The starting design is a nanobody of 120 residues, and it has no settled position on its target, a YbjN domain-containing protein from Myxococcota. Every structure and outcome here is a model's computed view of the interface, and none is a laboratory measurement.

Target sequence: MRDGAAAWEIRGVLDEIIRSAAQLLDAPVQKEGDSWFIDVWVFLDPHDESVEPRRQIVQLFGGESGDLLYLSSTIGPYEEGMALADMLRGMVGALHCSLHLAKGPDGAESLRVASAIETDDLDPERLSKRVREVAVFADRFEADLFGRDVDVR

Starting nanobody: QVQLVETGGGLVQAGGSLRLSCAASGNNFSKYHMGWFRQAPGKQRELVAAILPSGSTYYADSVKGRFTISRDNTKGSVYLQMNSLKPEDTAVYYCAATRDLVNGSTADYWGRGTQVTVSS

Residues are numbered sequentially along each chain, without an antibody numbering scheme. Each mutant is made from, and compared with, the best design so far, called the reference.

## Mutant 1: H33S

The binder's His33, in CDR1, has no reliable contacts yet. If we introduce H33S, should we expect the binder to improve?

Prediction: No, expect a decline. Trading the ring for a small hydroxyl leaves the binder unplaced, so contacts cannot explain why.

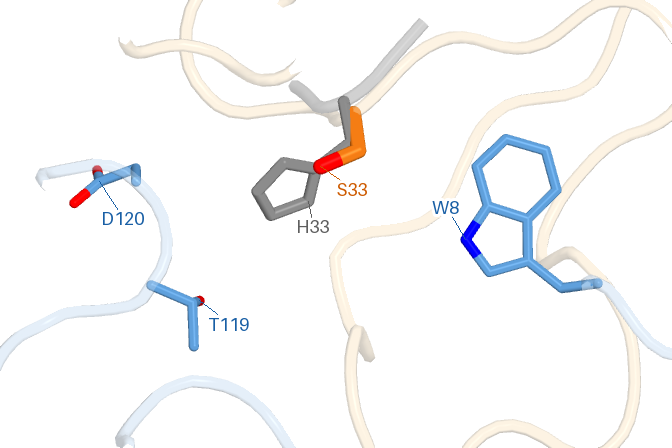
H33S near target Trp8, Thr119 and Asp120, with the old side chain gray, the new one orange and target residues blue. Only one of the repeated predictions is pictured each time, with dashes for its possible hydrogen bonds; only those that persist from model to model count as bonds in the text.

## Mutant 2: S56M/T98K

Binder Ser56 lies in CDR2 and Thr98 in CDR3, neither with a known partner. Does S56M/T98K bind more tightly than the reference?

Prediction: No, less tightly. Both side chains grow longer and one gains a positive charge, but no dependable pose emerges.

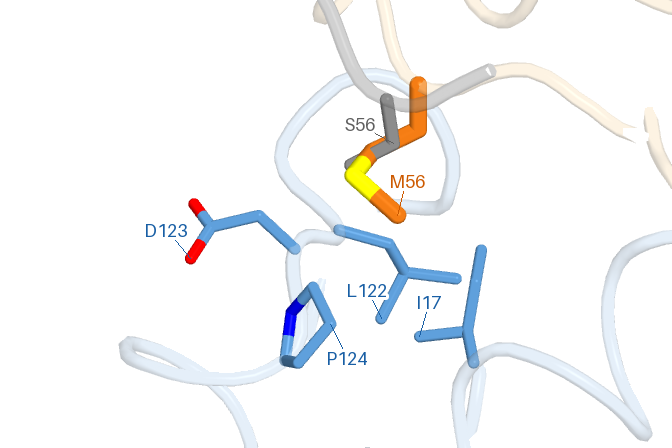
S56M near target Ile17, Leu122, Asp123 and Pro124.

## Mutant 3: D100S

Asp100, in the binder's CDR3, also lacks an established contact. Can D100S out-bind the reference?

Prediction: No, it falls short. Removing this negative charge does not settle the binder, and the cause of the decline is unclear.

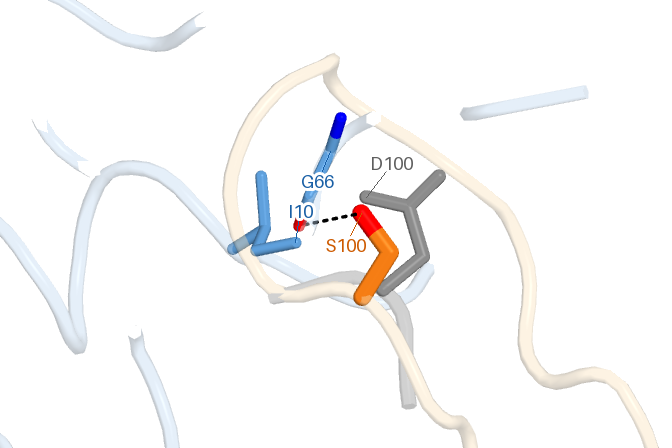
D100S near target Ile10 and Gly66.

## Mutant 4: G35V/A50R/L52V/S54G

Binder Gly35 belongs to CDR1, and Ala50, Leu52 and Ser54 to CDR2; none has a defined partner. How does G35V/A50R/L52V/S54G affect recognition of the target?

Prediction: Recognition suffers. The pose remains uncertain, and no single mutation can be blamed.

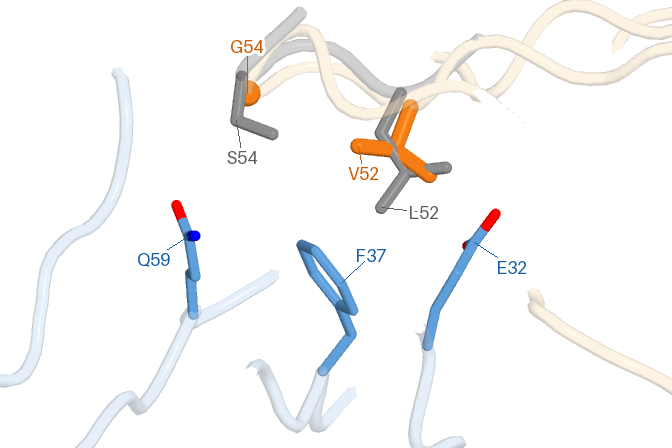
L52V and S54G near target Glu32, Phe37 and Gln59, with the old binder laid onto the new pose.

## Mutant 5: L52F/S54A/A97S/T98K

These binder positions, two in CDR2 and two in CDR3, have no trustworthy contacts. Does L52F/S54A/A97S/T98K tend to improve or spoil binding?

Prediction: It tends to spoil it. There is still no clear interface to interpret, and the starting design remains the reference.

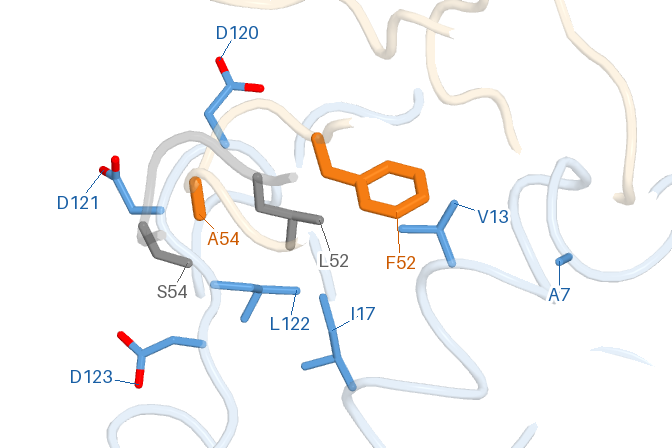
L52F and S54A near target Val13, Ile17 and Asp120 through Asp123.

## Mutant 6: P53V

Binder Pro53 sits in CDR2 without an identified partner. Should we expect P53V to improve the binder?

Prediction: Yes, improvement expected. A pose emerges, with Val53 resting against Asp120 in a target loop. Proline restricts the backbone and lacks an amide hydrogen, so replacing it may let CDR2 fit along that loop. P53V becomes the reference.

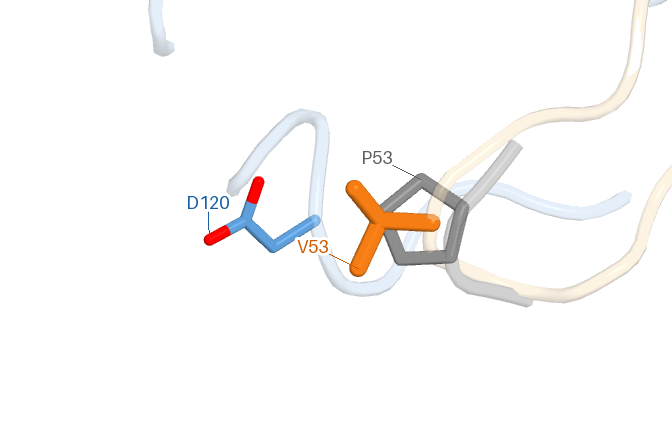
P53V near target Asp120.

## Mutant 7: Y59E/G104S

Binder Tyr59, in CDR2, grazes target Glu16, while Gly104, in CDR3, brushes Ile10. Does Y59E/G104S bind more tightly than the reference?

Prediction: No, about as tightly. Glu59 makes no lasting contact, Ser104 only skims target Arg11, and binder Ser54 gains a hydrogen bond between its backbone and that of Asp120. Both mutated positions seem peripheral, and neither mutation is kept.

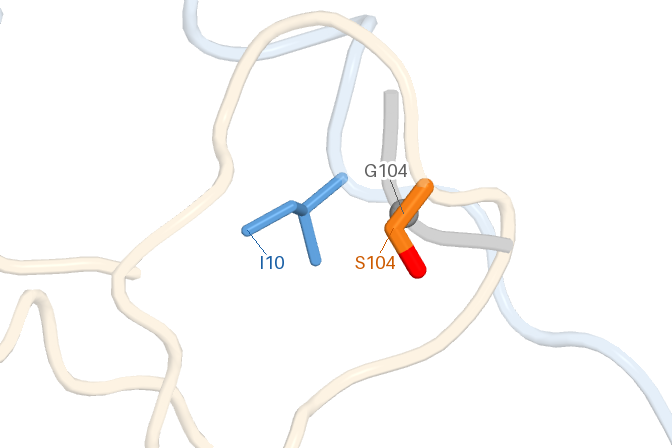
G104S near target Ile10.

## Mutant 8: S54T/L101D

Binder Ser54 hydrogen-bonds to the backbone of target Leu122, and Leu101, in CDR3, lies against Ile10. Can S54T/L101D out-bind the reference?

Prediction: No, it falls far short. The pose is lost. A carboxylate facing hydrophobic isoleucine is a plausible cause, although threonine's extra methyl could also disturb the hydrogen bond.

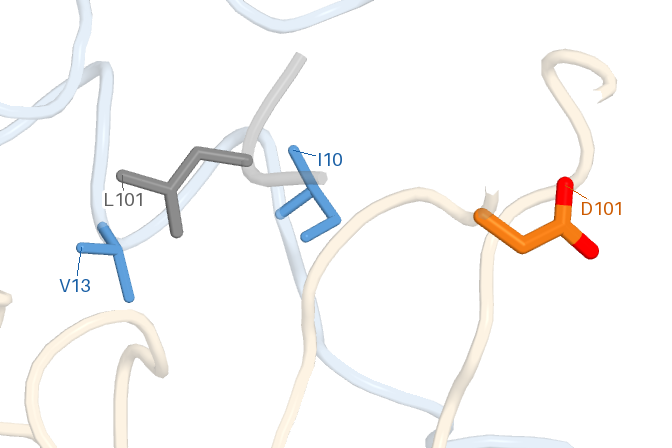
L101D near target Ile10 and Val13, with the mutant laid onto the earlier design's pose.

## Mutant 9: T98L

Binder Thr98 leans on target Trp8. What does T98L do to recognition?

Prediction: Recognition suffers. The binder no longer docks reliably. Leucine may be awkward to accommodate in this particular arrangement, but the contacts do not establish that.

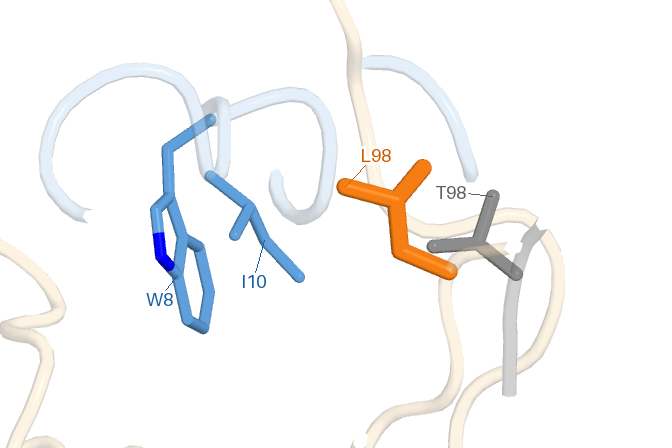
T98L near target Trp8 and Ile10.

## Mutant 10: H33N/V53T/G104R/T106V

Binder His33 packs against target Thr119, and Val53 against Asp120. In CDR3, Gly104 brushes Ile10, and Thr106 skims Arg2, Ala7 and Trp8. Does H33N/V53T/G104R/T106V tend to improve or spoil binding?

Prediction: It tends to spoil it badly. No stable placement survives. Smaller or more polar residues at 33 and 53 might weaken packing, but their effects cannot be separated from the CDR3 mutations.

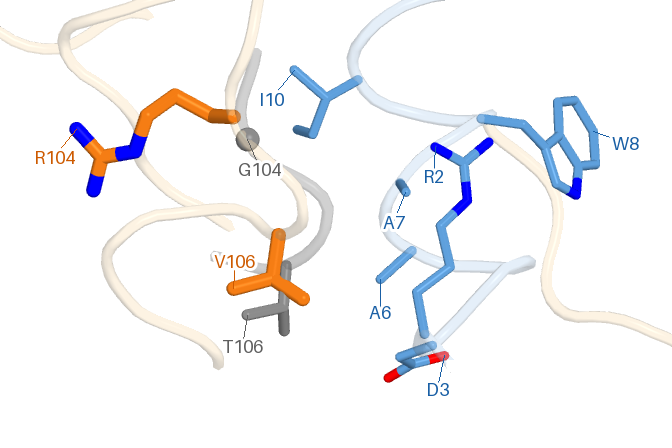
T106V and G104R near target Arg2, Asp3, Ala7, Trp8 and Ile10.

## Mutant 11: S56Y/V102L

Binder Ser56 lightly touches target Leu122, Asp123 and Pro124, while Val102, in CDR3, rests on Gly62 and Gly66. If we introduce S56Y/V102L, should the binder improve?

Prediction: Yes, a large improvement is expected. Tyr56 hydrogen-bonds to target Glu16 and packs against Ile17, Asp123 and Pro124. Leu102 reaches Leu14, Gly66, Leu68, Leu69 and Thr119, and its backbone bonds to that of Gly66. Binder Ser54 adds a backbone bond with Asp120 and packing against Asp121.

Both larger side chains probably fill space that their predecessors leave empty, though the credit cannot be divided. This mutant becomes the reference.

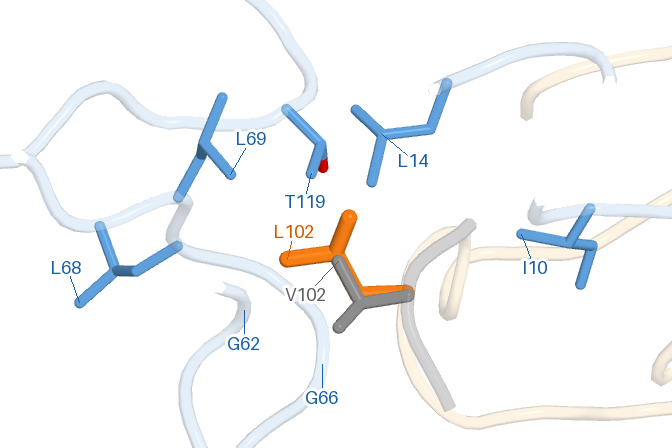
V102L near target Leu14, Gly62, Gly66, Leu68, Leu69 and Thr119.

## Mutant 12: H33S/T98S

Binder His33 sits against target Thr119, and Thr98 against Trp8. Does H33S/T98S bind more tightly than the reference?

Prediction: No, far less tightly. The pose becomes uncertain. Shrinking both side chains likely removes support, consistent with the earlier decline from H33S alone.

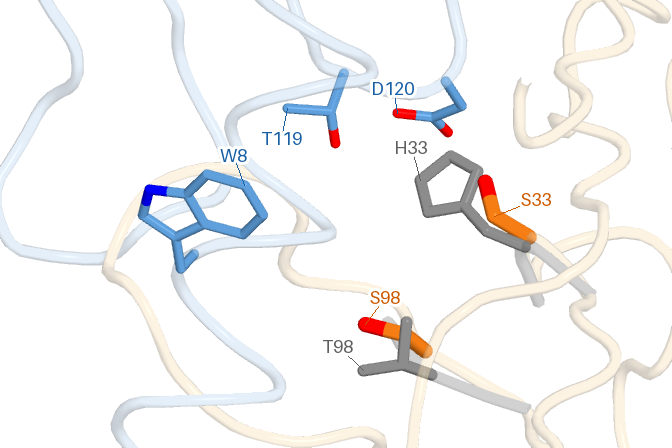
H33S and T98S near target Trp8, Thr119 and Asp120.

## Mutant 13: H33I/T98L/D100S/G104E

Binder His33 contacts target Thr119, Thr98 contacts Trp8, Asp100 rests on Gly66, and Gly104 grazes Ile10. Can H33I/T98L/D100S/G104E out-bind the reference?

Prediction: Yes, it can. The pose shifts, placing Ile33 against target Asp120 and Leu98 against Ile10. Ser100 hydrogen-bonds to Thr119 and the Gly66 backbone, while Glu104 just brushes Ala7.

The binder's framework joins in: Phe37 packs against target Ala6 and Ile10, and the Leu47 backbone bonds to Glu9. Binder Ser54 loses its backbone bond with Asp120, and Asn103 loses its bond to the Glu64 backbone.

T98L and D100S each lower the prediction when made alone in earlier references, so their value probably depends on neighboring residues and the shifted pose. All four mutations enter the reference.

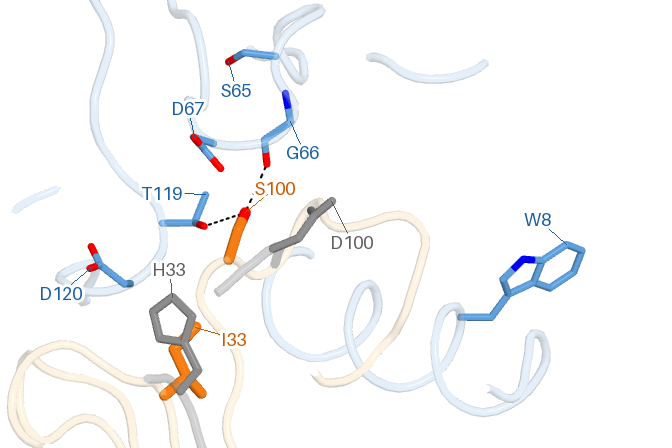
D100S and H33I near target Trp8, Gly66, Asp67, Thr119 and Asp120.

## Mutant 14: N103T/S105G

In the binder's CDR3, Asn103 skims target Ala7 and Gly66, and Ser105 has no persistent partner. How does N103T/S105G affect recognition?

Prediction: Recognition looks essentially the same. Thr103 lightly touches Ala7, Ile10, Arg11 and Gly66, and Gly105 forms a backbone bond with Ala7. A bond at the rim may merely replace one with water. The reference stands.

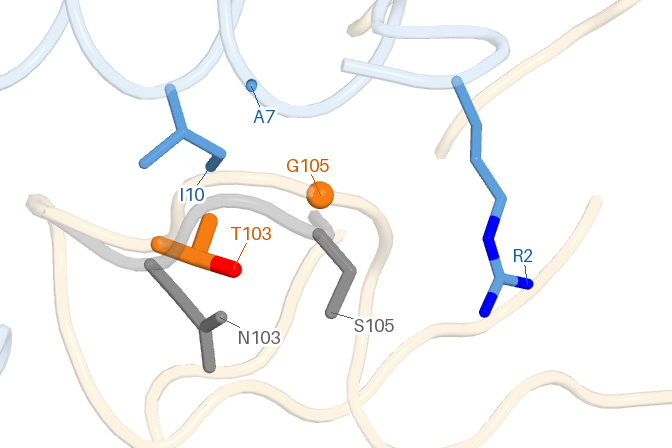
N103T and S105G near target Arg2, Ala7 and Ile10.

## Mutant 15: S54K

Binder Ser54 packs against target Asp121 and bonds to it through its backbone, while its hydroxyl bonds to the Leu122 backbone. Does S54K tend to improve or spoil binding?

Prediction: It tends to spoil it. Lys54 keeps the packing but loses both hydrogen bonds. Elsewhere, binder Arg45 gains a salt bridge with target Asp3, and Leu52 packs against Asp120, without making up the loss. Serine's compact fit apparently matters more here than a positive charge near the aspartates.

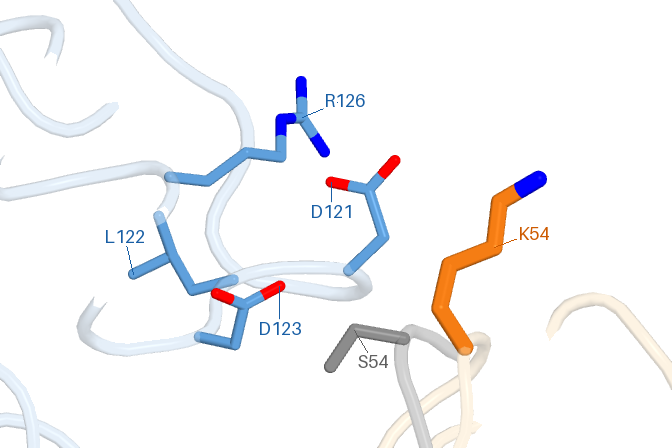
S54K near target Asp121, Leu122, Asp123 and Arg126.

## Mutant 16: S105G/T106N

Binder Ser105 has no regular contact, and Thr106 grazes target Asp3, Ala6 and Ala7. Should we expect S105G/T106N to improve the binder?

Prediction: No, expect no meaningful change. Gly105 brushes Asp3 and Ala7, and Asn106 hydrogen-bonds to Asp3. That end of the target may be too mobile to anchor the binder. Neither mutation is retained.

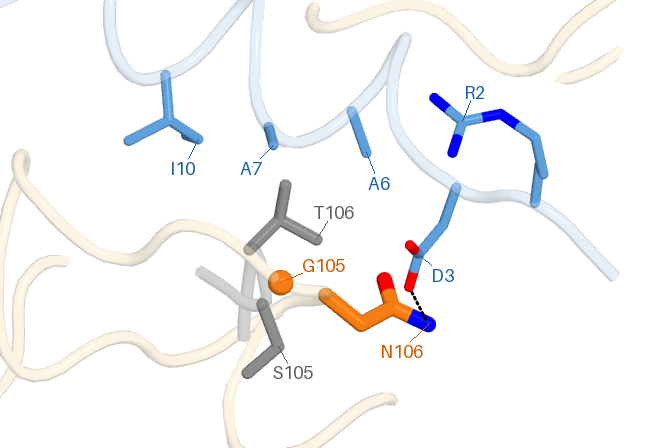
T106N and S105G near target Arg2, Asp3, Ala6 and Ala7.

## Mutant 17: N28T/T106N

Binder Asn28, in CDR1, has no steady partner, and Thr106 skims target Asp3, Ala6 and Ala7. Does N28T/T106N bind more tightly than the reference?

Prediction: No, about as tightly. Thr28 stays out of contact, and Asn106 only grazes Arg2 and Asp3. Its hydrogen bond does not recur, suggesting a marginal interaction. The reference is unchanged.

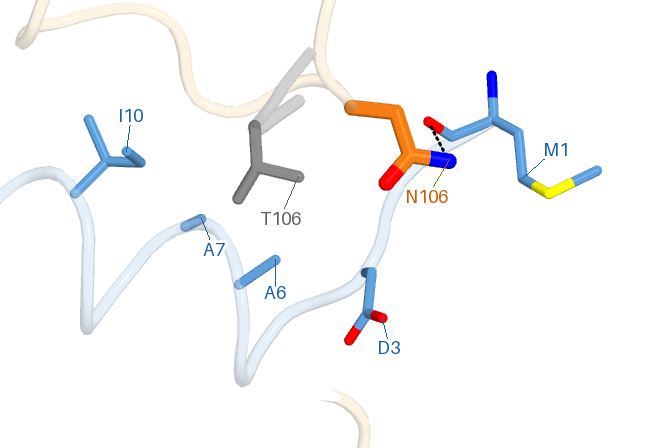
T106N near target Met1, Asp3, Ala6 and Ala7.

## Mutant 18: S100Q/L102E

Binder Ser100 hydrogen-bonds to target Thr119 and the Gly66 backbone. Leu102 nestles among Arg11, Leu14, Gly62, Gly66, Leu68 and Thr119, with its backbone bonded to Arg11. Can S100Q/L102E out-bind the reference?

Prediction: No, it falls far short. Gln100 instead bonds to the Ser65 backbone and packs against Asp67, while Glu102 merely brushes Ile10 and Arg11. Binder Glu46 also comes close to the like charge of target Glu9. The largely hydrophobic pocket probably disfavors glutamate, though losing serine's bonds may contribute too.

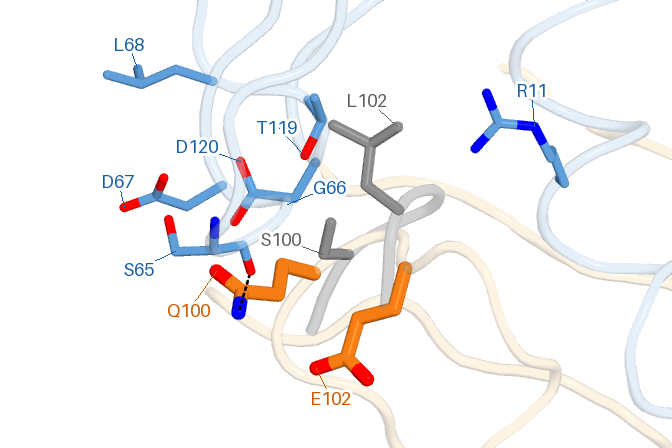
L102E and S100Q near target Arg11, Ser65, Gly66, Asp67, Leu68 and Thr119.

## What this target wants

The best design is mutant 13, which carries H33I/P53V/S56Y/T98L/D100S/V102L/G104E relative to the start. It is predicted to bind far better than the starting design, with moderate confidence in its interface.

Final nanobody: QVQLVETGGGLVQAGGSLRLSCAASGNNFSKYIMGWFRQAPGKQRELVAAILVSGYTYYADSVKGRFTISRDNTKGSVYLQMNSLKPEDTAVYYCAALRSLLNESTADYWGRGTQVTVSS

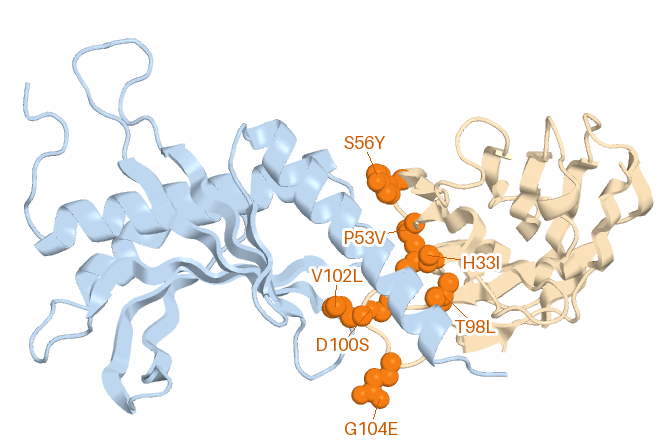
The whole final complex, with the target pale blue, the binder pale orange and side chains that differ from the start as orange spheres.

The predictions favor hydrophobic side chains along the target's N-terminal helix. Binder Leu98, Leu101 and framework Phe37 and Leu47 gather around target Ile10. Leu101 also covers Val13, Leu14 and Thr119, while Leu102 fills the pocket beside Leu14 and Leu68. Next to them, a small hydroxyl at binder position 100 links Gly66 and Thr119.

Along the target loop from Asp120 to Pro124, they favor close packing and backbone hydrogen bonds. Binder Ile33 and Leu52 supply packing, Val53 pairs its backbone with that of Asp120, and Ser54 bonds to Asp121 and Leu122. Tyr56 offers both a ring for packing and a hydroxyl for target Glu16, with binder Tyr58 resting on Val13 and Glu16.

The predictions disfavor proline at binder position 53, lysine at 54 and serine at 33. Acidic residues at 101 or 102 also look costly, though each is tested only alongside another mutation. The changes at 28, 59, 103, 105 and 106 offer no clear gain, even when they add a hydrogen bond at the rim.